# Mutating a helical minibinder against ribosomal protein bL9

The surface covered by the binder was a patch of β-strands and adjoining loops on bL9, a protein of the large subunit of the bacterial ribosome. Hydrophobic side chains and exposed backbone lay in the middle of the patch, with acidic and basic residues around them. The 64-residue minibinder faced it with its second and third helices.

Target sequence: MKIILTKDIKGLGQEGEIHEVRDGYARNYLLPKGLAIEASGKNIKKIEQIKKSADLKREKLLRETEELQKKLDKISITIEANAGEEEKLFGSITAEDIVNALKSQHDIQIDKHQVNIEEPIKKLGIYKVNIHLIGEIRAELKVWIVQKQNPA

Starting binder sequence: GPEDREELERLANELMEKARELGYTDKELRRLRRMFYRYAKKVGVREGFEDFVEYAKRKAKIKQ

All structures and effects on binding described here came from prediction, so they are plausible estimates and not measurements. Each variant was built on the best design up to that point, called the template, and compared with it. Mutations always refer to the binder.

## D51W/R58V

The double mutation D51W/R58V underperformed the starting design in silico. On helix 3, D51 had formed a salt bridge with target K142, while R58 had hydrogen-bonded to target S76 and T78 and rested against W144. The new tryptophan lay against K142 and W144, and the valine kept only the W144 contact. Polar interactions had thus been traded for nonpolar contact, although the cost could not be assigned to either mutation alone.

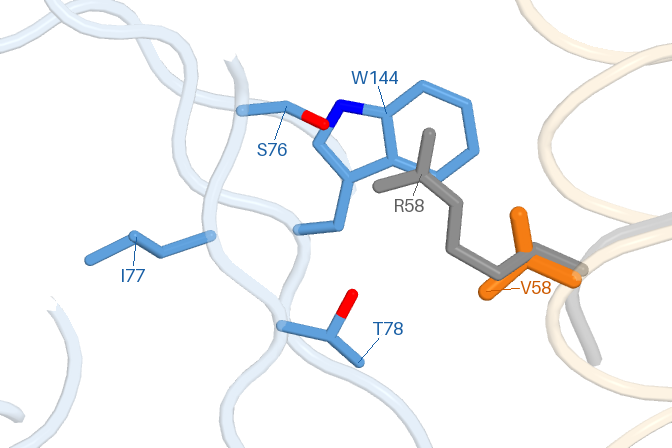
R58V beside target S76, T78 and W144, with the old side chain in gray, the new one in orange and target residues in blue. In every panel, a dashed line is a polar contact in that particular model; only those that persist from model to model count as bonds in the text.

## R34Q

The predicted effect of R34Q was negative. R34, on helix 2, had paired with target E87, whereas the neutral glutamine found no lasting partner. Nearby, binder R31 lost its contacts with target G84, L124 and Q147. A new salt bridge between binder K42 and target E119 did not compensate, suggesting that the charge at position 34 helped hold helix 2 in place.

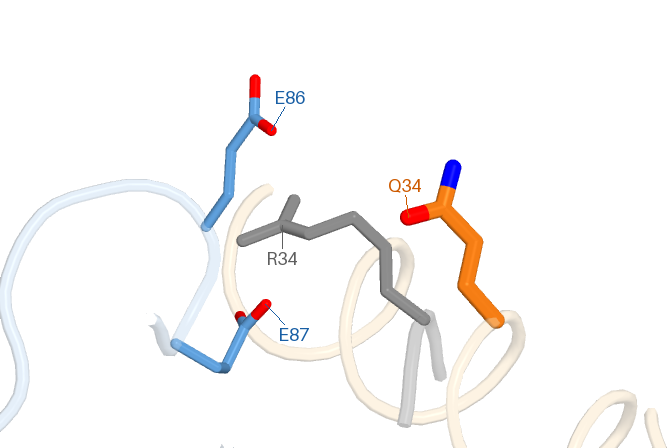
R34Q with target E86 and E87.

## E54F

E54F made no appreciable difference in silico. Glutamate and phenylalanine both leaned on target W144 from helix 3. An aromatic ring can be a good partner for tryptophan, but this one reached no additional target residue, and the starting design remained the template.

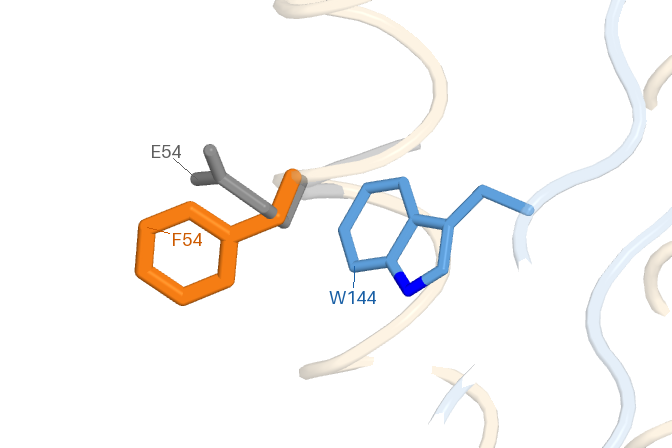
E54F next to target W144.

## F52Y/I62R

With F52Y/I62R, the variant outperformed the template in silico. F52 had rested on target I126. Tyrosine preserved that contact, extended it to G125 and hydrogen-bonded to the I126 backbone. Near the end of helix 3, arginine retained the isoleucine's contact with target V146 and added a salt bridge to E80. Elsewhere, binder V43 met target K128, and binder Y55 stopped packing against I145.

Each mutation added a polar interaction while preserving a nonpolar one, so either could have accounted for the gain. Both were carried forward.

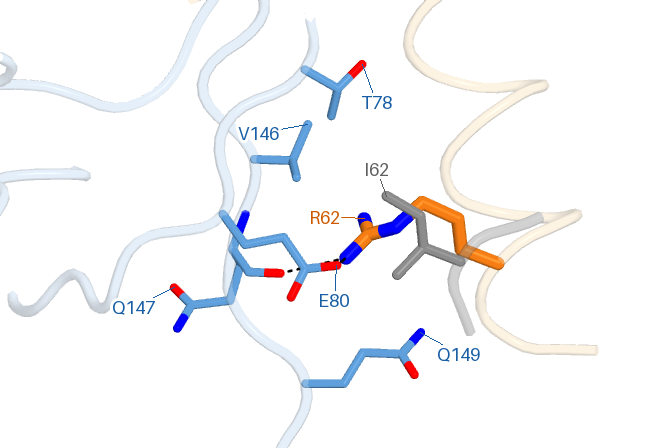
I62R among target T78, E80, V146, Q147 and Q149.

## M35E/K63I

M35E/K63I had a strongly negative predicted effect. M35, on helix 2, had nestled against target E87, L124 and G125, while K63 only grazed Q149. The variant could not be placed reliably on the target, so its contacts were unknown. A carboxylate would be a poor neighbor for both a leucine and another glutamate, making M35E the likelier cause, though it was not tested alone.

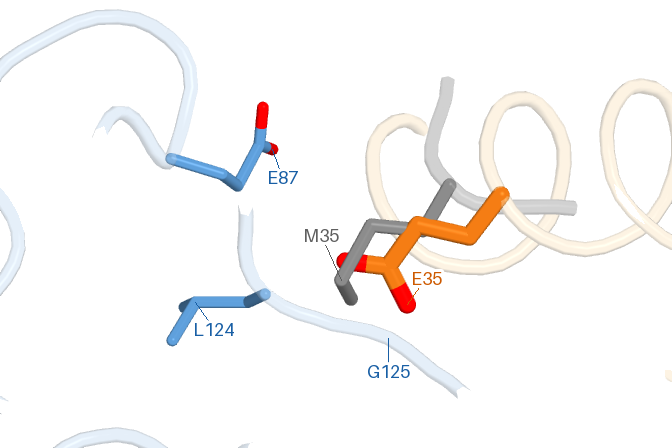
M35E with target E87, L124 and G125.

## M35Q/Y52L

The pair M35Q/Y52L underperformed by a wide margin in silico, and its position on the target was uncertain. Glutamine is close to methionine in length but much more polar, a questionable match for target L124. Leucine lacks both the ring that Y52 had laid over target G125 and I126 and the hydroxyl that had bonded to the backbone. Either change could have disturbed the center of the interface.

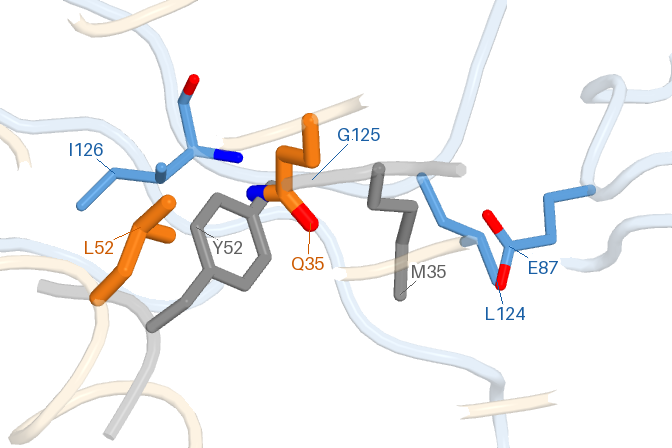
M35Q and Y52L facing target E87, L124, G125 and I126.

## R34L/D51Q

For R34L/D51Q, the predicted effect was severely negative. No dependable model of the complex emerged. The mutations neutralized a residue on each contacting helix: R34 had paired with target E87, and D51 with target K142. Earlier variants that removed either charge had also fallen behind, consistent with a role for these salt bridges in orienting the binder.

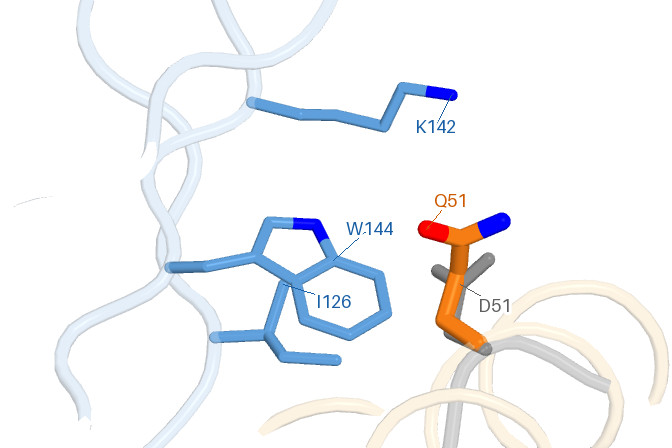
D51Q near target I126, K142 and W144.

## M35L/V43F

M35L/V43F fell far short of the template in silico. Again, the binding arrangement was unresolved. Leucine is hydrophobic but branched, and might not follow methionine's path along target E87, L124 and G125. Phenylalanine might have been too bulky where V43 had touched target K128. Every variant that replaced M35 had fared badly, but each carried a second mutation, so the case for methionine remained circumstantial.

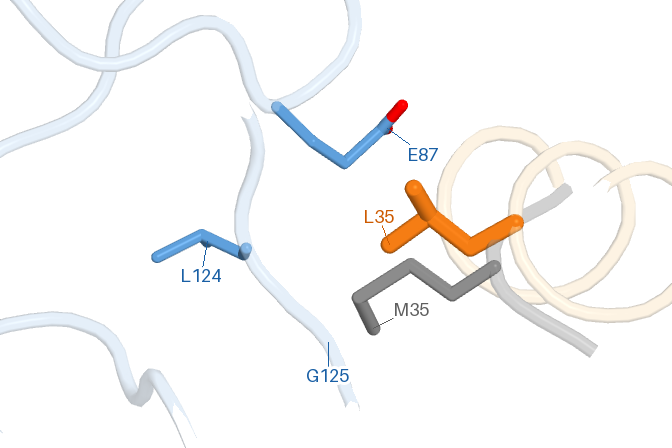
M35L, with the variant overlaid on the template's pose, beside target E87, L124 and G125.

## F36L/R58A

The predicted effect of F36L/R58A was positive. Position 36, on helix 2, made no stable target contact with either side chain. Alanine at 58 gave up the arginine's hydrogen bond to target S76 but stayed against W144.

The contacts did not explain the improvement. Alanine favors helices, and leucine may have altered the binder's internal packing, but these were only possibilities. The result did show that R58 was dispensable here, which cast more suspicion on D51W in the first variant. Both mutations entered the template.

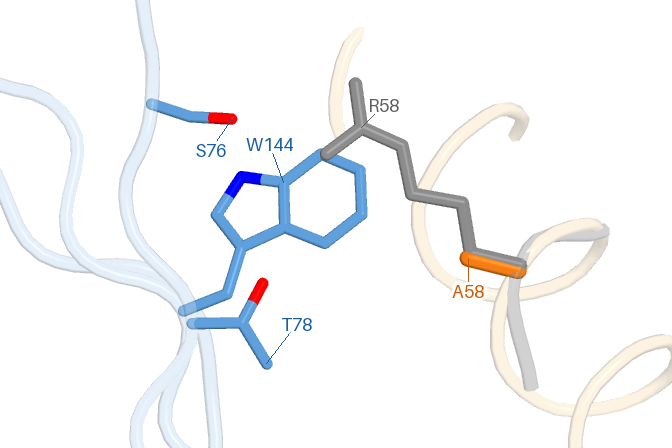
R58A alongside target S76, T78 and W144.

## E54W/Y55F

In silico, E54W/Y55F greatly underperformed the template. Tryptophan at 54 touched target W144, as glutamate had. F55 preserved the tyrosine's contacts with target G125, I126, W144 and V146, but could not form its hydrogen bond to the I145 backbone. Binder Y39 gained contact with target Y127, and binder R31 lost contact with L124.

Since position 54 had already tolerated an aromatic ring, the missing hydroxyl was the more plausible cause. The greater bulk of tryptophan could not be ruled out.

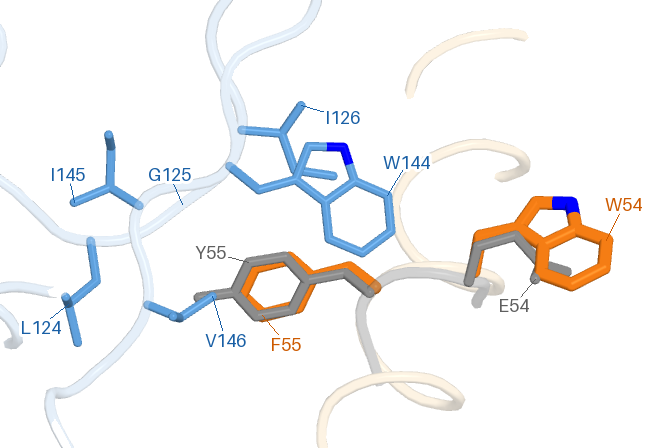
E54W and Y55F with target L124, G125, I126, W144, I145 and V146.

## E3F

The predicted effect of E3F was neutral. This position lay on helix 1, away from the interface, and neither residue engaged the target. The mutation was not kept.

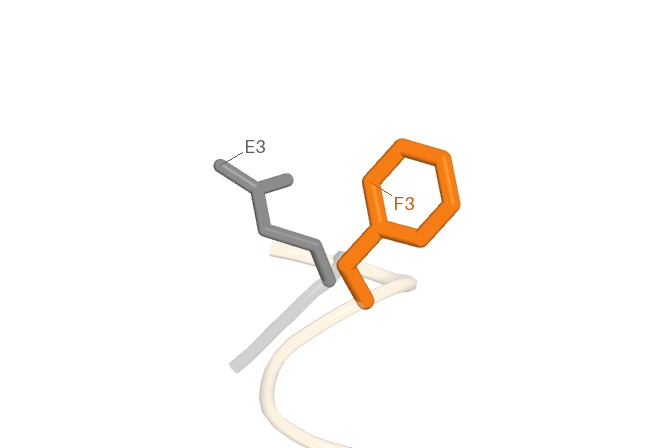
E3F, with no target residue near enough to be drawn.

## V43D/Y55S

V43D/Y55S underperformed heavily in silico. The binder no longer had a well-defined position on the target. Aspartate might in principle have paired with target K128, which V43 had touched, but there was no reliable evidence that it did. Serine retains a hydroxyl, yet is probably too short to reach the I145 backbone and cannot replace the ring's broad contact with target G125, I126, W144 and V146.

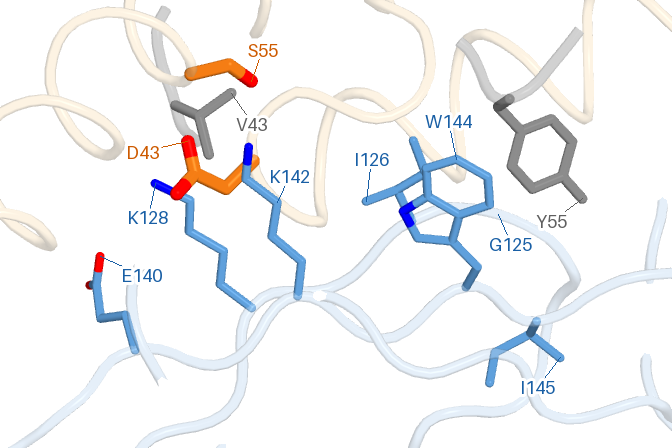
V43D and Y55S, overlaid on the template's pose, near target G125, I126, K128, K142, W144 and I145.

## R31V

R31V performed about as well as the template in silico. The helix 2 arginine had formed a salt bridge with target E87, hydrogen-bonded to the G84 backbone and touched L124. Valine merely rested against E87. Binder R34 and R38 were also available to pair with that glutamate, which may explain why so little changed. The template kept R31.

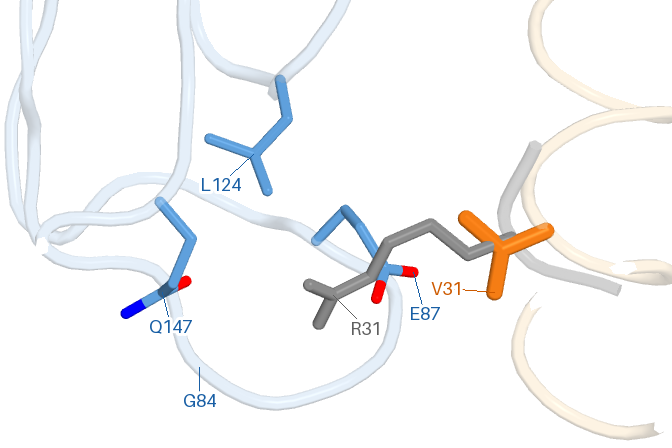
R31V with target G84, E87, L124 and Q147.

## E47K

The charge reversal E47K had a large negative predicted effect. E47, on helix 3, had formed a salt bridge with target K128. Lysine instead put a positive charge close to both K128 and K142, and the contacts of binder M35 with G125 and binder V43 with K128 disappeared. As a single mutation, this gave the clearest evidence that the basic side of the patch favored an acidic partner.

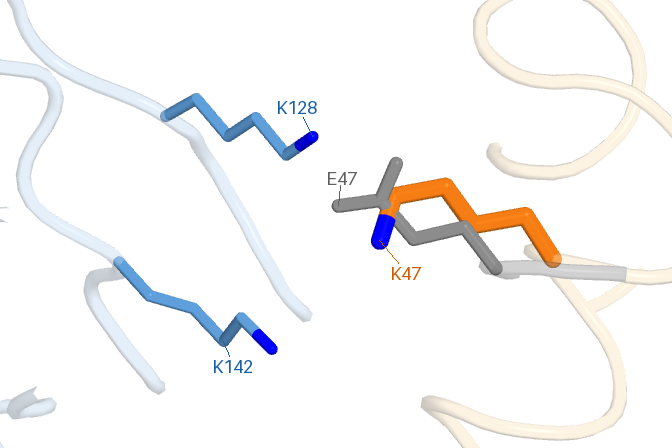
E47K facing target K128 and K142.

## E47A/R62K

E47A/R62K also underperformed sharply in silico, with no trustworthy placement of the binder. Alanine could not pair with target K128. In this template, R62 had touched target V146 and hydrogen-bonded to the Q147 backbone, and lysine would preserve its charge but not its reach or bonding geometry. Loss of the acid at 47 fitted the previous result, although R62K may have contributed.

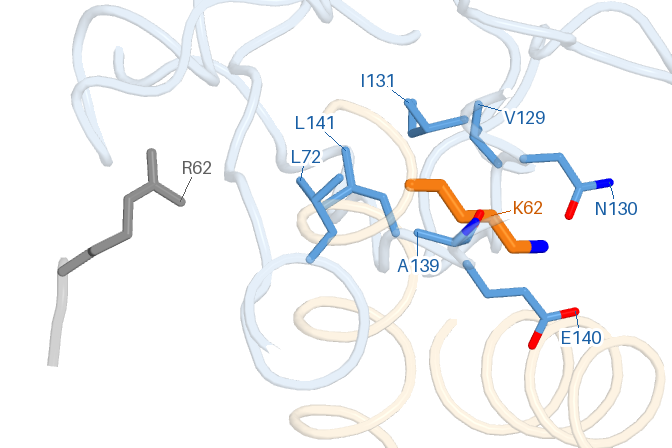
R62K, overlaid on the template's pose, with target residues including L72, V129, I131 and L141.

## K59V

The K59V variant outperformed the template in silico. K59, on helix 3, had made no persistent target contact, whereas valine settled against target V146. Binder Y55 also regained its packing against I145. The compact nonpolar side chain seemed to extend the hydrophobic contact around Y55, and the mutation was retained.

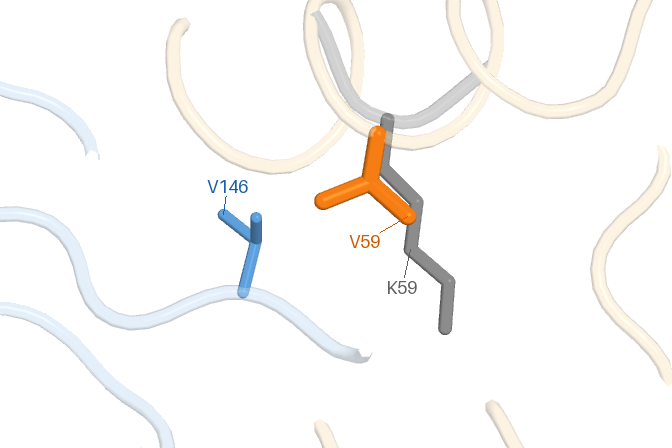
K59V next to target V146.

## The resulting design

The best design carried F36L/F52Y/R58A/K59V/I62R. It far outperformed the starting binder in silico, and its interface was predicted with confidence.

Final binder sequence: GPEDREELERLANELMEKARELGYTDKELRRLRRMLYRYAKKVGVREGFEDYVEYAKAVAKRKQ

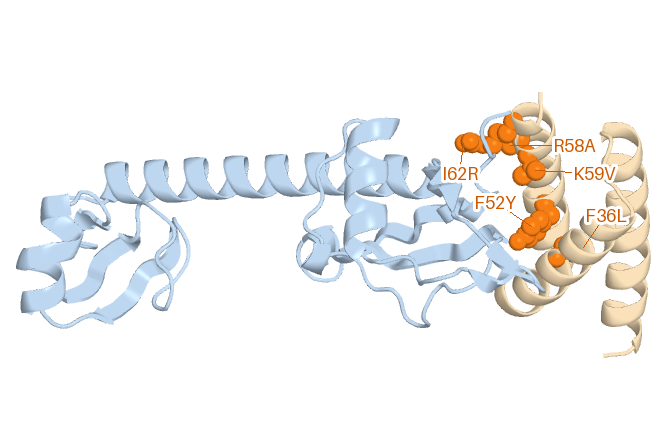
The final complex, with the target in pale blue, the binder in pale orange and side chains that differ from the start as orange spheres.

## What the target wants from a binder

The predictions favored nonpolar cover over target L124, G125, I126, W144 and V146. Binder M35, Y39, Y52, Y55 and V59 supplied much of it. Tyrosine suited positions 52 and 55, probably because it could both pack and hydrogen-bond to the target backbone, at I126 and I145 respectively. Support for these tyrosines and for M35 came from paired mutations, while the benefit of valine at 59 was seen in isolation.

Around this center, the predictions favored complementary charges: binder E47 and D51 opposite target K128 and K142, and binder R34 opposite E87. In the final model, binder R38 also paired with E87, K42 with E119 and R62 with E80. Positions 3, 31 and 54 tolerated substitution, and alanine sufficed at 58.

The clearest changes to avoid were a positive charge at 47 and loss of the charge at 34. Variants that replaced M35, V43, D51, either central tyrosine or R62 were also disfavored, though always with a second mutation present. Added hydrophobicity was best supported where it created a new contact without sacrificing a polar one.